# Side-chain swaps in a minibinder against an HTH iclR-type protein

The target is an HTH iclR-type domain-containing protein from unclassified Pyrobaculum.

Target sequence: MIKALGRGRDYAVDISDLAKGLEELAGLDFDAVALAGGPRALILLTFITASLKGIKIYVLPEYAPDPIEATALSKVFHLTCLSPAKLRVLAEADGPADEVARRLGLDTTTVYRHLEALAERGLIVSEGSRRKIYRGEDVVRVLAQLVLKHFTNKKG

Starting binder sequence: DPDPSDIDVLFVVDPPKNKEEKKRIAKFAKRFKRFLEKETGKNVDIYFVSSENYDSEKFEELRELV

Backbone model:
Amino acid sequence: MIKALGRGRDYAVDISDLAKGLEELAGLDFDAVALAGGPRALILLTFITASLKGIKIYVLPEYAPDPIEATALSKVFHLTCLSPAKLRVLAEADGPADEVARRLGLDTTTVYRHLEALAERGLIVSEGSRRKIYRGEDVVRVLAQLVLKHFTNKKG
Amino acid sequence: DPDPSDIDVLFVVDPPKNKEEKKRIAKFAKRFKRFLEKETGKNVDIYFVSSENYDSEKFEELRELV
Repeated sequence: MIKALGRGRDYAVDISDLAKGLEELAGLDFDAVALAGGPRALILLTFITASLKGIKIYVLPEYAPDPIEATALSKVFHLTCLSPAKLRVLAEADGPADEVARRLGLDTTTVYRHLEALAERGLIVSEGSRRKIYRGEDVVRVLAQLVLKHFTNKKG
Repeated sequence: DPDPSDIDVLFVVDPPKNKEEKKRIAKFAKRFKRFLEKETGKNVDIYFVSSENYDSEKFEELRELV
């Protein structure tokens, strides 16, 4: 059941039914979420919904002075569909293509094509025009390593 | 001139059980609001969300403190 509580701009979400909770959260249109507390199921559903909507996610530990921006964690939803070759490149995506290729022991042209495909998907950024520098967030590189370890043994 | 755009934040929290928790949550939300306004240069609006059984009047009172 979706609760329409637009008056006062506060929301109650039914988390006793995970599908209903997701539907209710998906119906909300916000620019960012702040995970400050609340039931653990609600935190998980809100993280998933925000990740799929592509909006910023902050974790607010009460004892810490600064919020933790957790948006990069949402990129895990885009990694399991990548080829092992792209995941290997993503895990090492730091610097120009020739340096990344050297670290991987792979052909520079092949690595460059993977880096460009990853950048087009928004998983890394590139700067420059003649000798592009590629950068992936540390969290995304670690996630790529974990996906490689877990999902690339042809288990599915 | 067009109005400045606002940033709407979904702030996930347990409903306060008493006046002291209400003040604590309000301070917490206000601290985050200030942080994000500084980072973005935009007005930030906080909207509280929790599981069922919350009292919407208590959330409205909470926002007035933020």

All structures and outcomes here are computed predictions, untested by experiment.

## 1. Ser50→Val

What does Ser50→Val, on the binder's second strand, do?

Prediction: The swap is predicted to improve binding. Valine keeps serine's backbone hydrogen bonds with target Tyr11 and Val13 and adds packing against target Ala12. Its branched, nonpolar side chain suits a strand and probably complements that small hydrophobic neighbour. Val50 is carried forward.

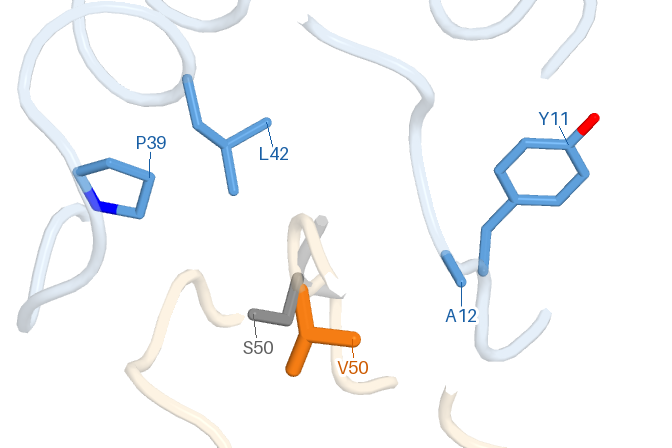
Ser50→Val, with the old side chain in gray, the new in orange, and target Tyr11, Ala12, Pro39 and Leu42 in blue. The close-ups each come from a single predicted structure, whose polar contacts are dashed; some don't hold up in repeat predictions, and the text doesn't count them.

## 2. Val13→Asn + Phe35→Glu + Phe48→Glu

How do these swaps, in a binder loop, the first helix and the second strand respectively, fare together?

Prediction: This mutant is far inferior by the score and is dropped. Glu35 loses phenylalanine's packing against target Tyr58 and Pro67, while Glu48 still bonds to the target backbone and Asn13 settles against target Ala36. Uncovering a hydrophobic patch is a plausible cause, though no swap is isolated.

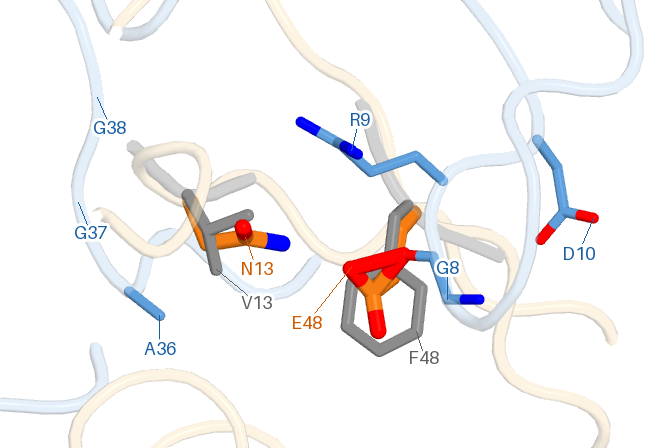
Phe48→Glu and Val13→Asn with target Arg9, Asp10, Ala36 and Gly37.

## 3. Asp14→Ser + Phe28→Arg + Tyr47→His

What follows from changing binder loop position 14, helix position 28 and strand position 47?

Prediction: The combination is predicted to boost binding. Phe28 lay against target Ala36 and Leu60; arginine hydrogen-bonds to their backbones and still touches Ala36. His47 adds a bond to the backbone of target Arg9, and Ser14 preserves the one to target Gly38. The credit cannot be divided, and all three swaps join Val50 in the best design so far.

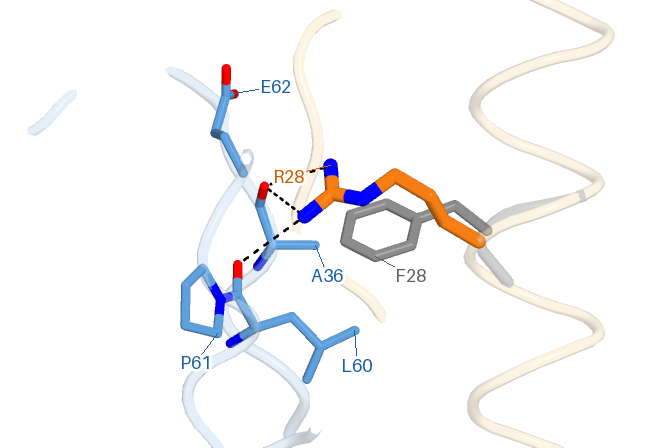
Phe28→Arg with target Ala36, Leu60, Pro61 and Glu62.

## 4. Phe35→Trp

Does a larger ring on the binder's first helix matter?

Prediction: Phe35→Trp leaves predicted binding about the same. Both rings rest on target Tyr58 and Pro67, suggesting that phenylalanine already covers this patch adequately. Phe35 stays.

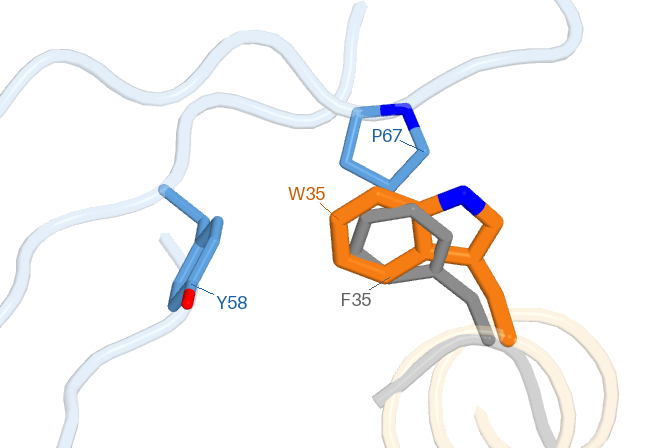
Phe35→Trp with target Tyr58 and Pro67.

## 5. Val49→Tyr

What happens when tyrosine replaces valine on the binder's second strand?

Prediction: Val49→Tyr is predicted to impair binding. Valine contacts target Leu42, and tyrosine also reaches target Tyr11, Val13, Leu25 and Leu28. However, binder Val50 loses its backbone bond with target Val13. The bulky ring may disturb strand pairing at a cost that the extra packing cannot repay, so Val49 remains.

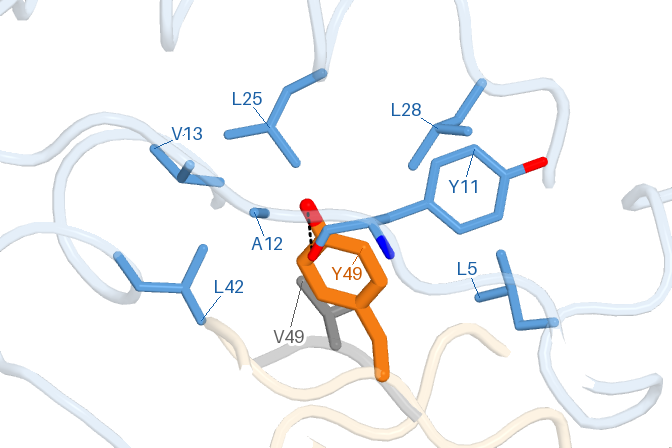
Val49→Tyr with target Tyr11, Val13, Leu25, Leu28 and Leu42.

## 6. Glu52→Arg

How does reversing a charge in this binder loop play out?

Prediction: By the score, Glu52→Arg is about level with the best design so far. Glutamate sits near the similarly negative target Asp14. Arginine forms a salt bridge with target Glu24 and a bond to the backbone of target Ala12, but approaches the positive target Lys20. These effects may offset each other. Glu52 is kept.

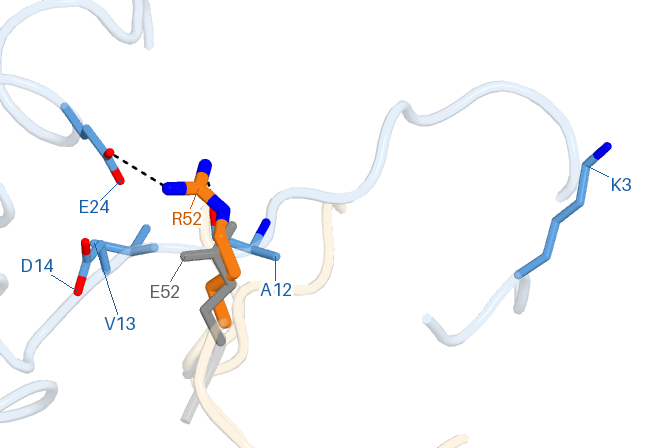
Glu52→Arg with target Ala12, Val13, Asp14 and Glu24.

## 7. Phe48→Ala

What is the effect of removing this ring from the binder's second strand?

Prediction: Phe48→Ala is predicted to diminish binding and is not adopted. Alanine still touches target Asp10 and pairs with target Tyr11, and even gains contacts with target Ile2 and Arg9, so the contacts do not explain the decline. The ring might help support the binder's own fold.

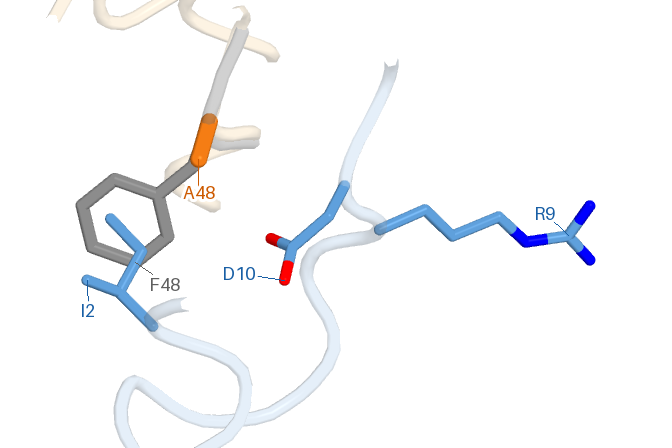
Phe48→Ala with target Ile2, Arg9 and Asp10.

## 8. Arg31→Met

How does an uncharged residue compare at this position on the binder's first helix?

Prediction: Modelled binding is essentially unchanged by Arg31→Met. Arginine leans on target Pro65, whereas methionine only grazes it, which suggests that this contact contributes little. Arg31 stays.

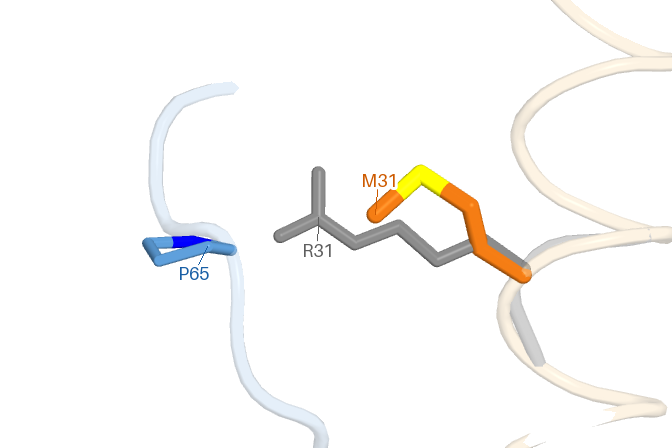
Arg31→Met with target Pro65.

## 9. Asp8→Met + Arg28→Thr + Val50→Phe

What comes of altering both binder strands and the first helix together?

Prediction: The mutant is inferior by the score and is set aside. Met8 retains the backbone bonds with target Asp31 and Ala32. The short Thr28 loses arginine's bonds to target Ala36 and Leu60, and Phe50 gives up the packing against target Ala12. Lost contact at either position could be responsible.

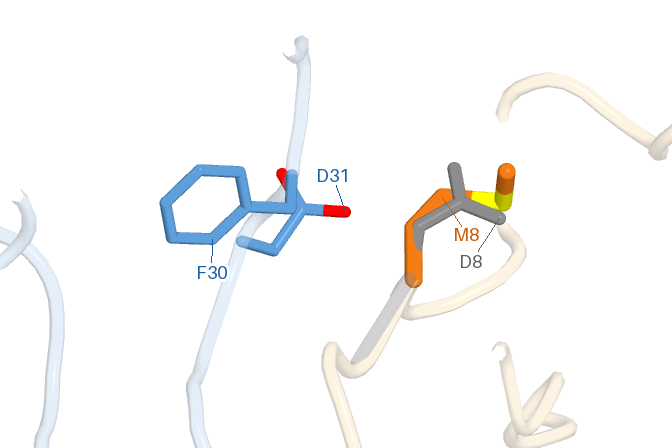
Asp8→Met with target Phe30 and Asp31.

## 10. Asp8→His

Does replacing this acid on the binder's first strand make a difference?

Prediction: Asp8→His is predicted to leave binding much as it was. Histidine removes a negative charge beside target Asp31 and keeps the backbone bonds with that residue and target Ala32. The position seems to work mainly through its backbone, with little penalty from repulsion. Asp8 is retained.

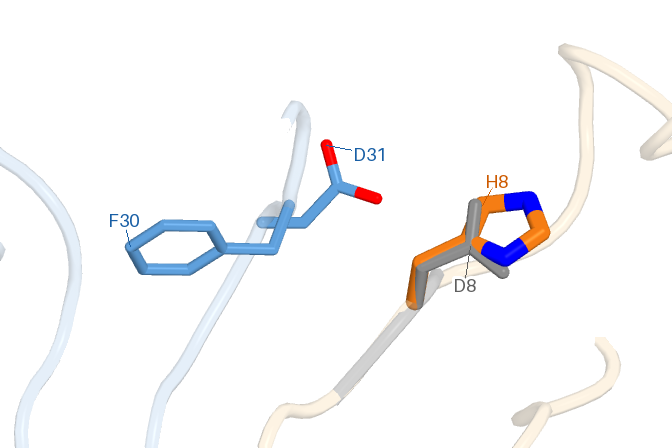
Asp8→His with target Phe30 and Asp31.

## 11. Leu10→Ala

What does trimming this side chain on the binder's first strand do?

Prediction: Leu10→Ala roughly ties with the best design so far. Alanine no longer reaches target Tyr11 or Leu28, but it still meets target Phe30 and Val33 and pairs with the backbone of target Ala32 and Ala34. Leucine's longer reach appears dispensable, although the swap is not carried forward.

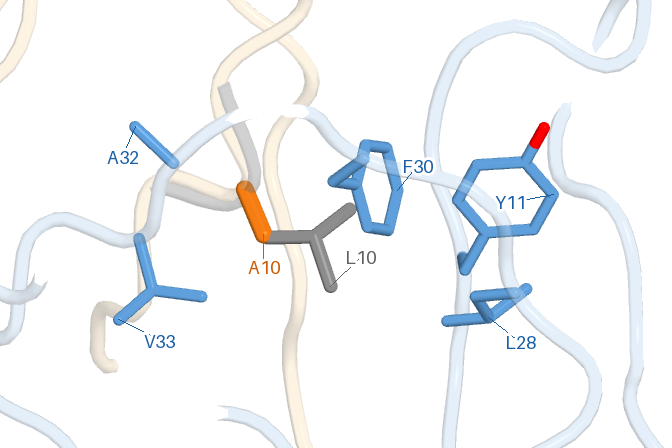
Leu10→Ala with target Tyr11, Leu28, Phe30 and Val33.

## 12. Asp8→Gly + Arg28→Tyr + Ile46→Leu

How does the binder respond to these swaps in its first strand, first helix and second strand?

Prediction: Together they are predicted to impair binding, and none is kept. Tyr28 engages target Glu62 in place of target Ala36 and Leu60. Gly8 holds the same backbone bonds, and position 46 hardly meets the target either way. The shifted helix contact or glycine's flexibility in a strand could account for the result.

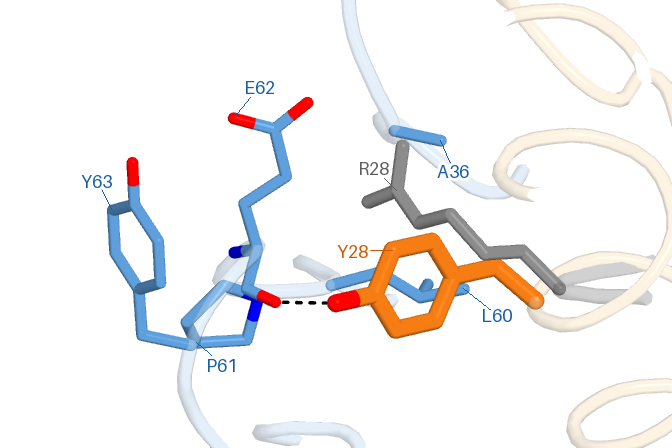
Arg28→Tyr with target Ala36, Leu60 and Glu62.

## 13. Leu10→Ile

Does the branching of this side chain on the binder's first strand matter?

Prediction: Leu10→Ile makes no clear difference to predicted binding. Like alanine, isoleucine keeps the backbone pairing and the contacts with target Phe30 and Val33 while losing target Tyr11 and Leu28. This again suggests tolerance for small or medium aliphatic residues. Leu10 stays.

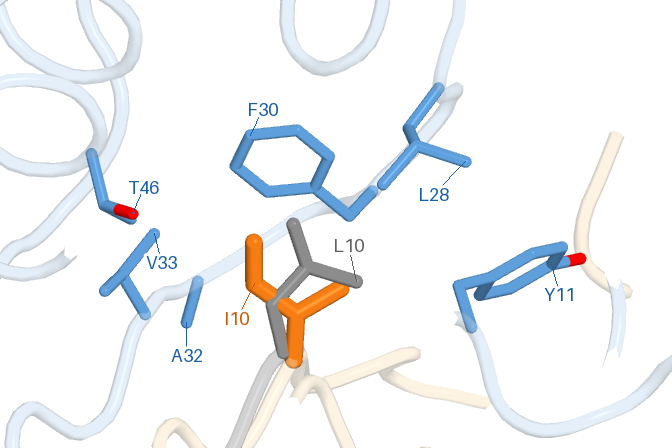
Leu10→Ile with target Tyr11, Leu28, Phe30 and Val33.

## 14. Phe32→Trp + Leu36→Phe + Phe48→Tyr

What results from enlarging two side chains on the binder's first helix and one on its second strand?

Prediction: These swaps are predicted to diminish binding sharply and are discarded. Trp32 still covers target Ala34, Tyr58, Leu60 and Pro67, Phe36 adds target Ala32 to its contact with Tyr58, and Tyr48 keeps phenylalanine's partners. The contacts leave the drop unexplained; crowding between the helix and the target is one possibility.

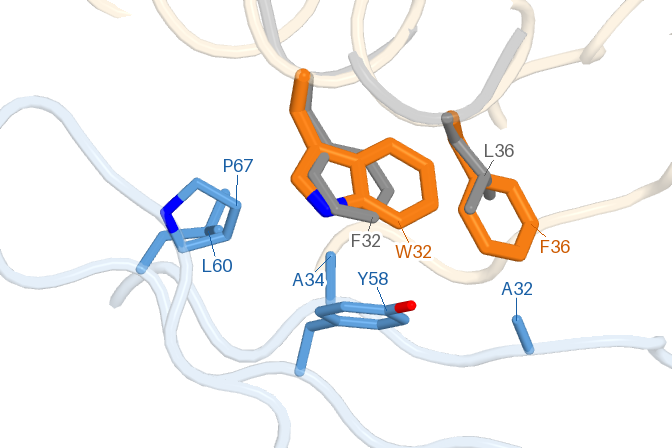
Phe32→Trp and Leu36→Phe with target Ala32, Ala34, Tyr58, Leu60 and Pro67.

## 15. Ile7→Lys + Val12→Met + Val50→Trp

How do longer side chains on the binder's two strands perform?

Prediction: By the score, this mutant is inferior to the best design so far. Met12 trades target Leu42 for Ile43, and binder Val49 also loses Leu42. Lys7 now lies against target Asp31, while Trp50 spreads across target Asp10, Tyr11 and Ala12. Poorer packing around Leu42 may outweigh those additions, though the swaps are not separated. None is adopted.

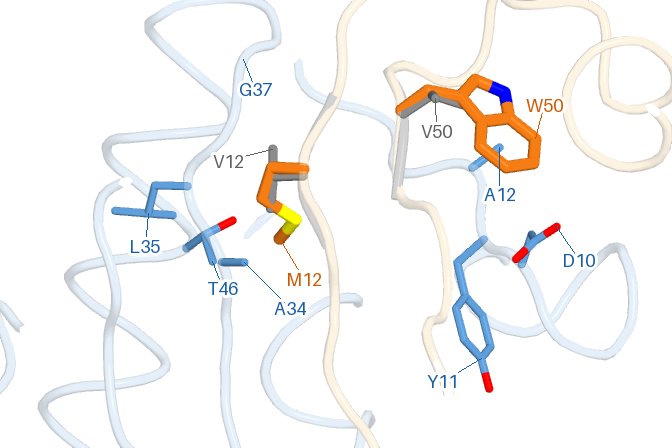
Val12→Met and Val50→Trp with target Asp10, Tyr11, Ala12, Leu35 and Thr46.

## 16. Arg28→Lys

How does lysine compare with arginine on the binder's first helix?

Prediction: Computed binding holds about steady with Arg28→Lys. Lysine rests against target Leu60 without arginine's hydrogen bonds to the target backbone, so those bonds seem not to be essential. A long, positive side chain may be enough. Arg28 remains.

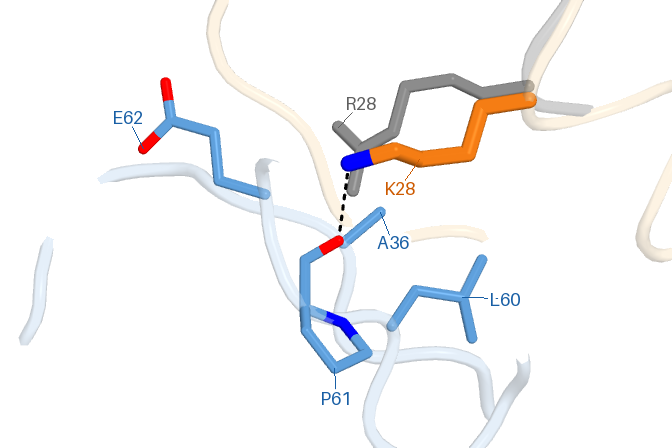
Arg28→Lys with target Ala36, Leu60, Pro61 and Glu62.

## 17. Phe32→Ala + Val49→Asp + Val50→Thr

What if a ring leaves the binder's first helix while its second strand becomes more polar?

Prediction: The combination is predicted to impair binding severely and is rejected. Ala32 loses nearly all of phenylalanine's packing, and binder Phe35 loses target Tyr58. Asp49 hydrogen-bonds to target Thr46 but puts a charge against the nonpolar target Leu42, while Thr50 no longer packs against target Ala12. Each swap plausibly erodes hydrophobic contact, in unknown proportions.

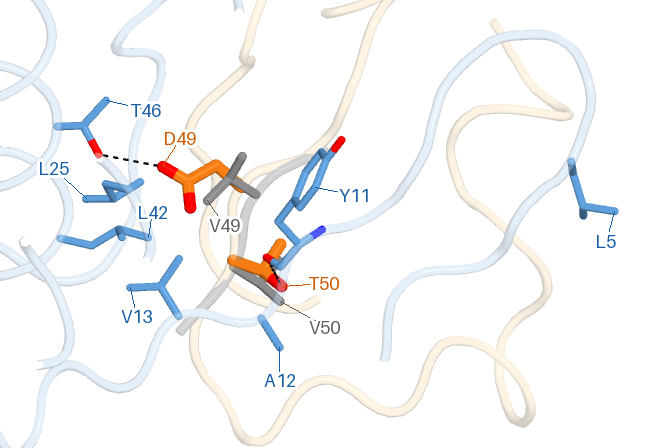
Val50→Thr and Val49→Asp with target Tyr11, Ala12, Leu42 and Thr46.

## 18. Leu10→Tyr

What does an aromatic ring do at this position on the binder's first strand?

Prediction: Leu10→Tyr is inferior by the score, so leucine stays. Tyrosine keeps the backbone pairing and touches target Tyr11, Leu28 and Phe30, but loses target Val33. Leucine, alanine and isoleucine all make that contact, suggesting that a large ring with a polar tip fits this site poorly.

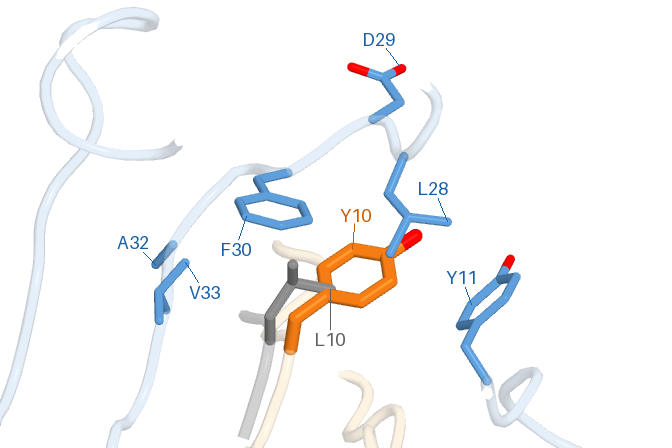
Leu10→Tyr with target Tyr11, Leu28, Phe30 and Val33.

## The final design

The best design overall is mutant 3, which carries Asp14→Ser + Phe28→Arg + Tyr47→His + Ser50→Val. It is far superior to the starting binder by the score, and its interface is modelled with confidence.

Final binder sequence: DPDPSDIDVLFVVSPPKNKEEKKRIAKRAKRFKRFLEKETGKNVDIHFVVSENYDSEKFEELRELV

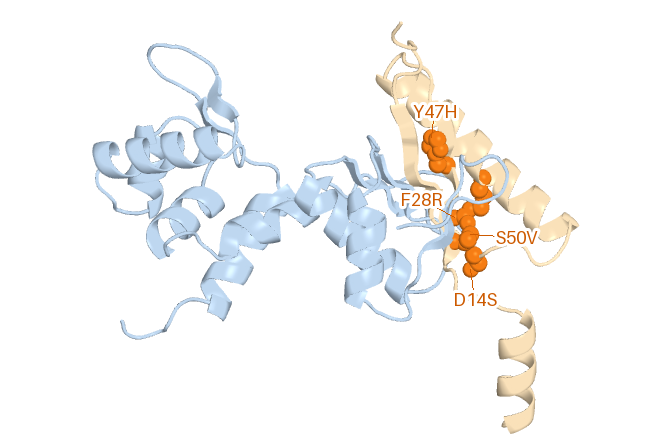
The final complex, with the target in pale blue, the binder in pale orange and the side chains that differ from the start as orange spheres.

## What this target wants from a binder

The predictions favor backbone pairing along two stretches: binder positions 8, 10 and 12 with target Asp31 to Gly37, and binder positions 48, 50 and 52 with target Asp10 to Val13. Compact hydrophobic side chains suit these strands. Binder Val50, against target Ala12, is the one gain traced to a single swap, while binder Val12 and Val49 meet target Leu42. Binder position 10 accepts leucine, isoleucine or alanine, and position 48 prefers phenylalanine to alanine.

On the binder's first helix, the favored design covers the patch around target Tyr58, Leu60 and Pro67 with Phe32, Leu36 and phenylalanine at 35, where tryptophan does about as well. Either arginine or lysine serves at 28. Binder Ser14 and His47 bond to the target backbone, though their separate value is unknown.

The predictions argue against tyrosine at binder positions 10 and 49. Less certainly, because the swaps came in groups, they disfavor acids at 35 and 49, shrinking or enlarging Phe32, and large rings at 50. The charge changes tried singly at 8, 31 and 52 make little difference, and added contacts alone do not ensure better predicted binding.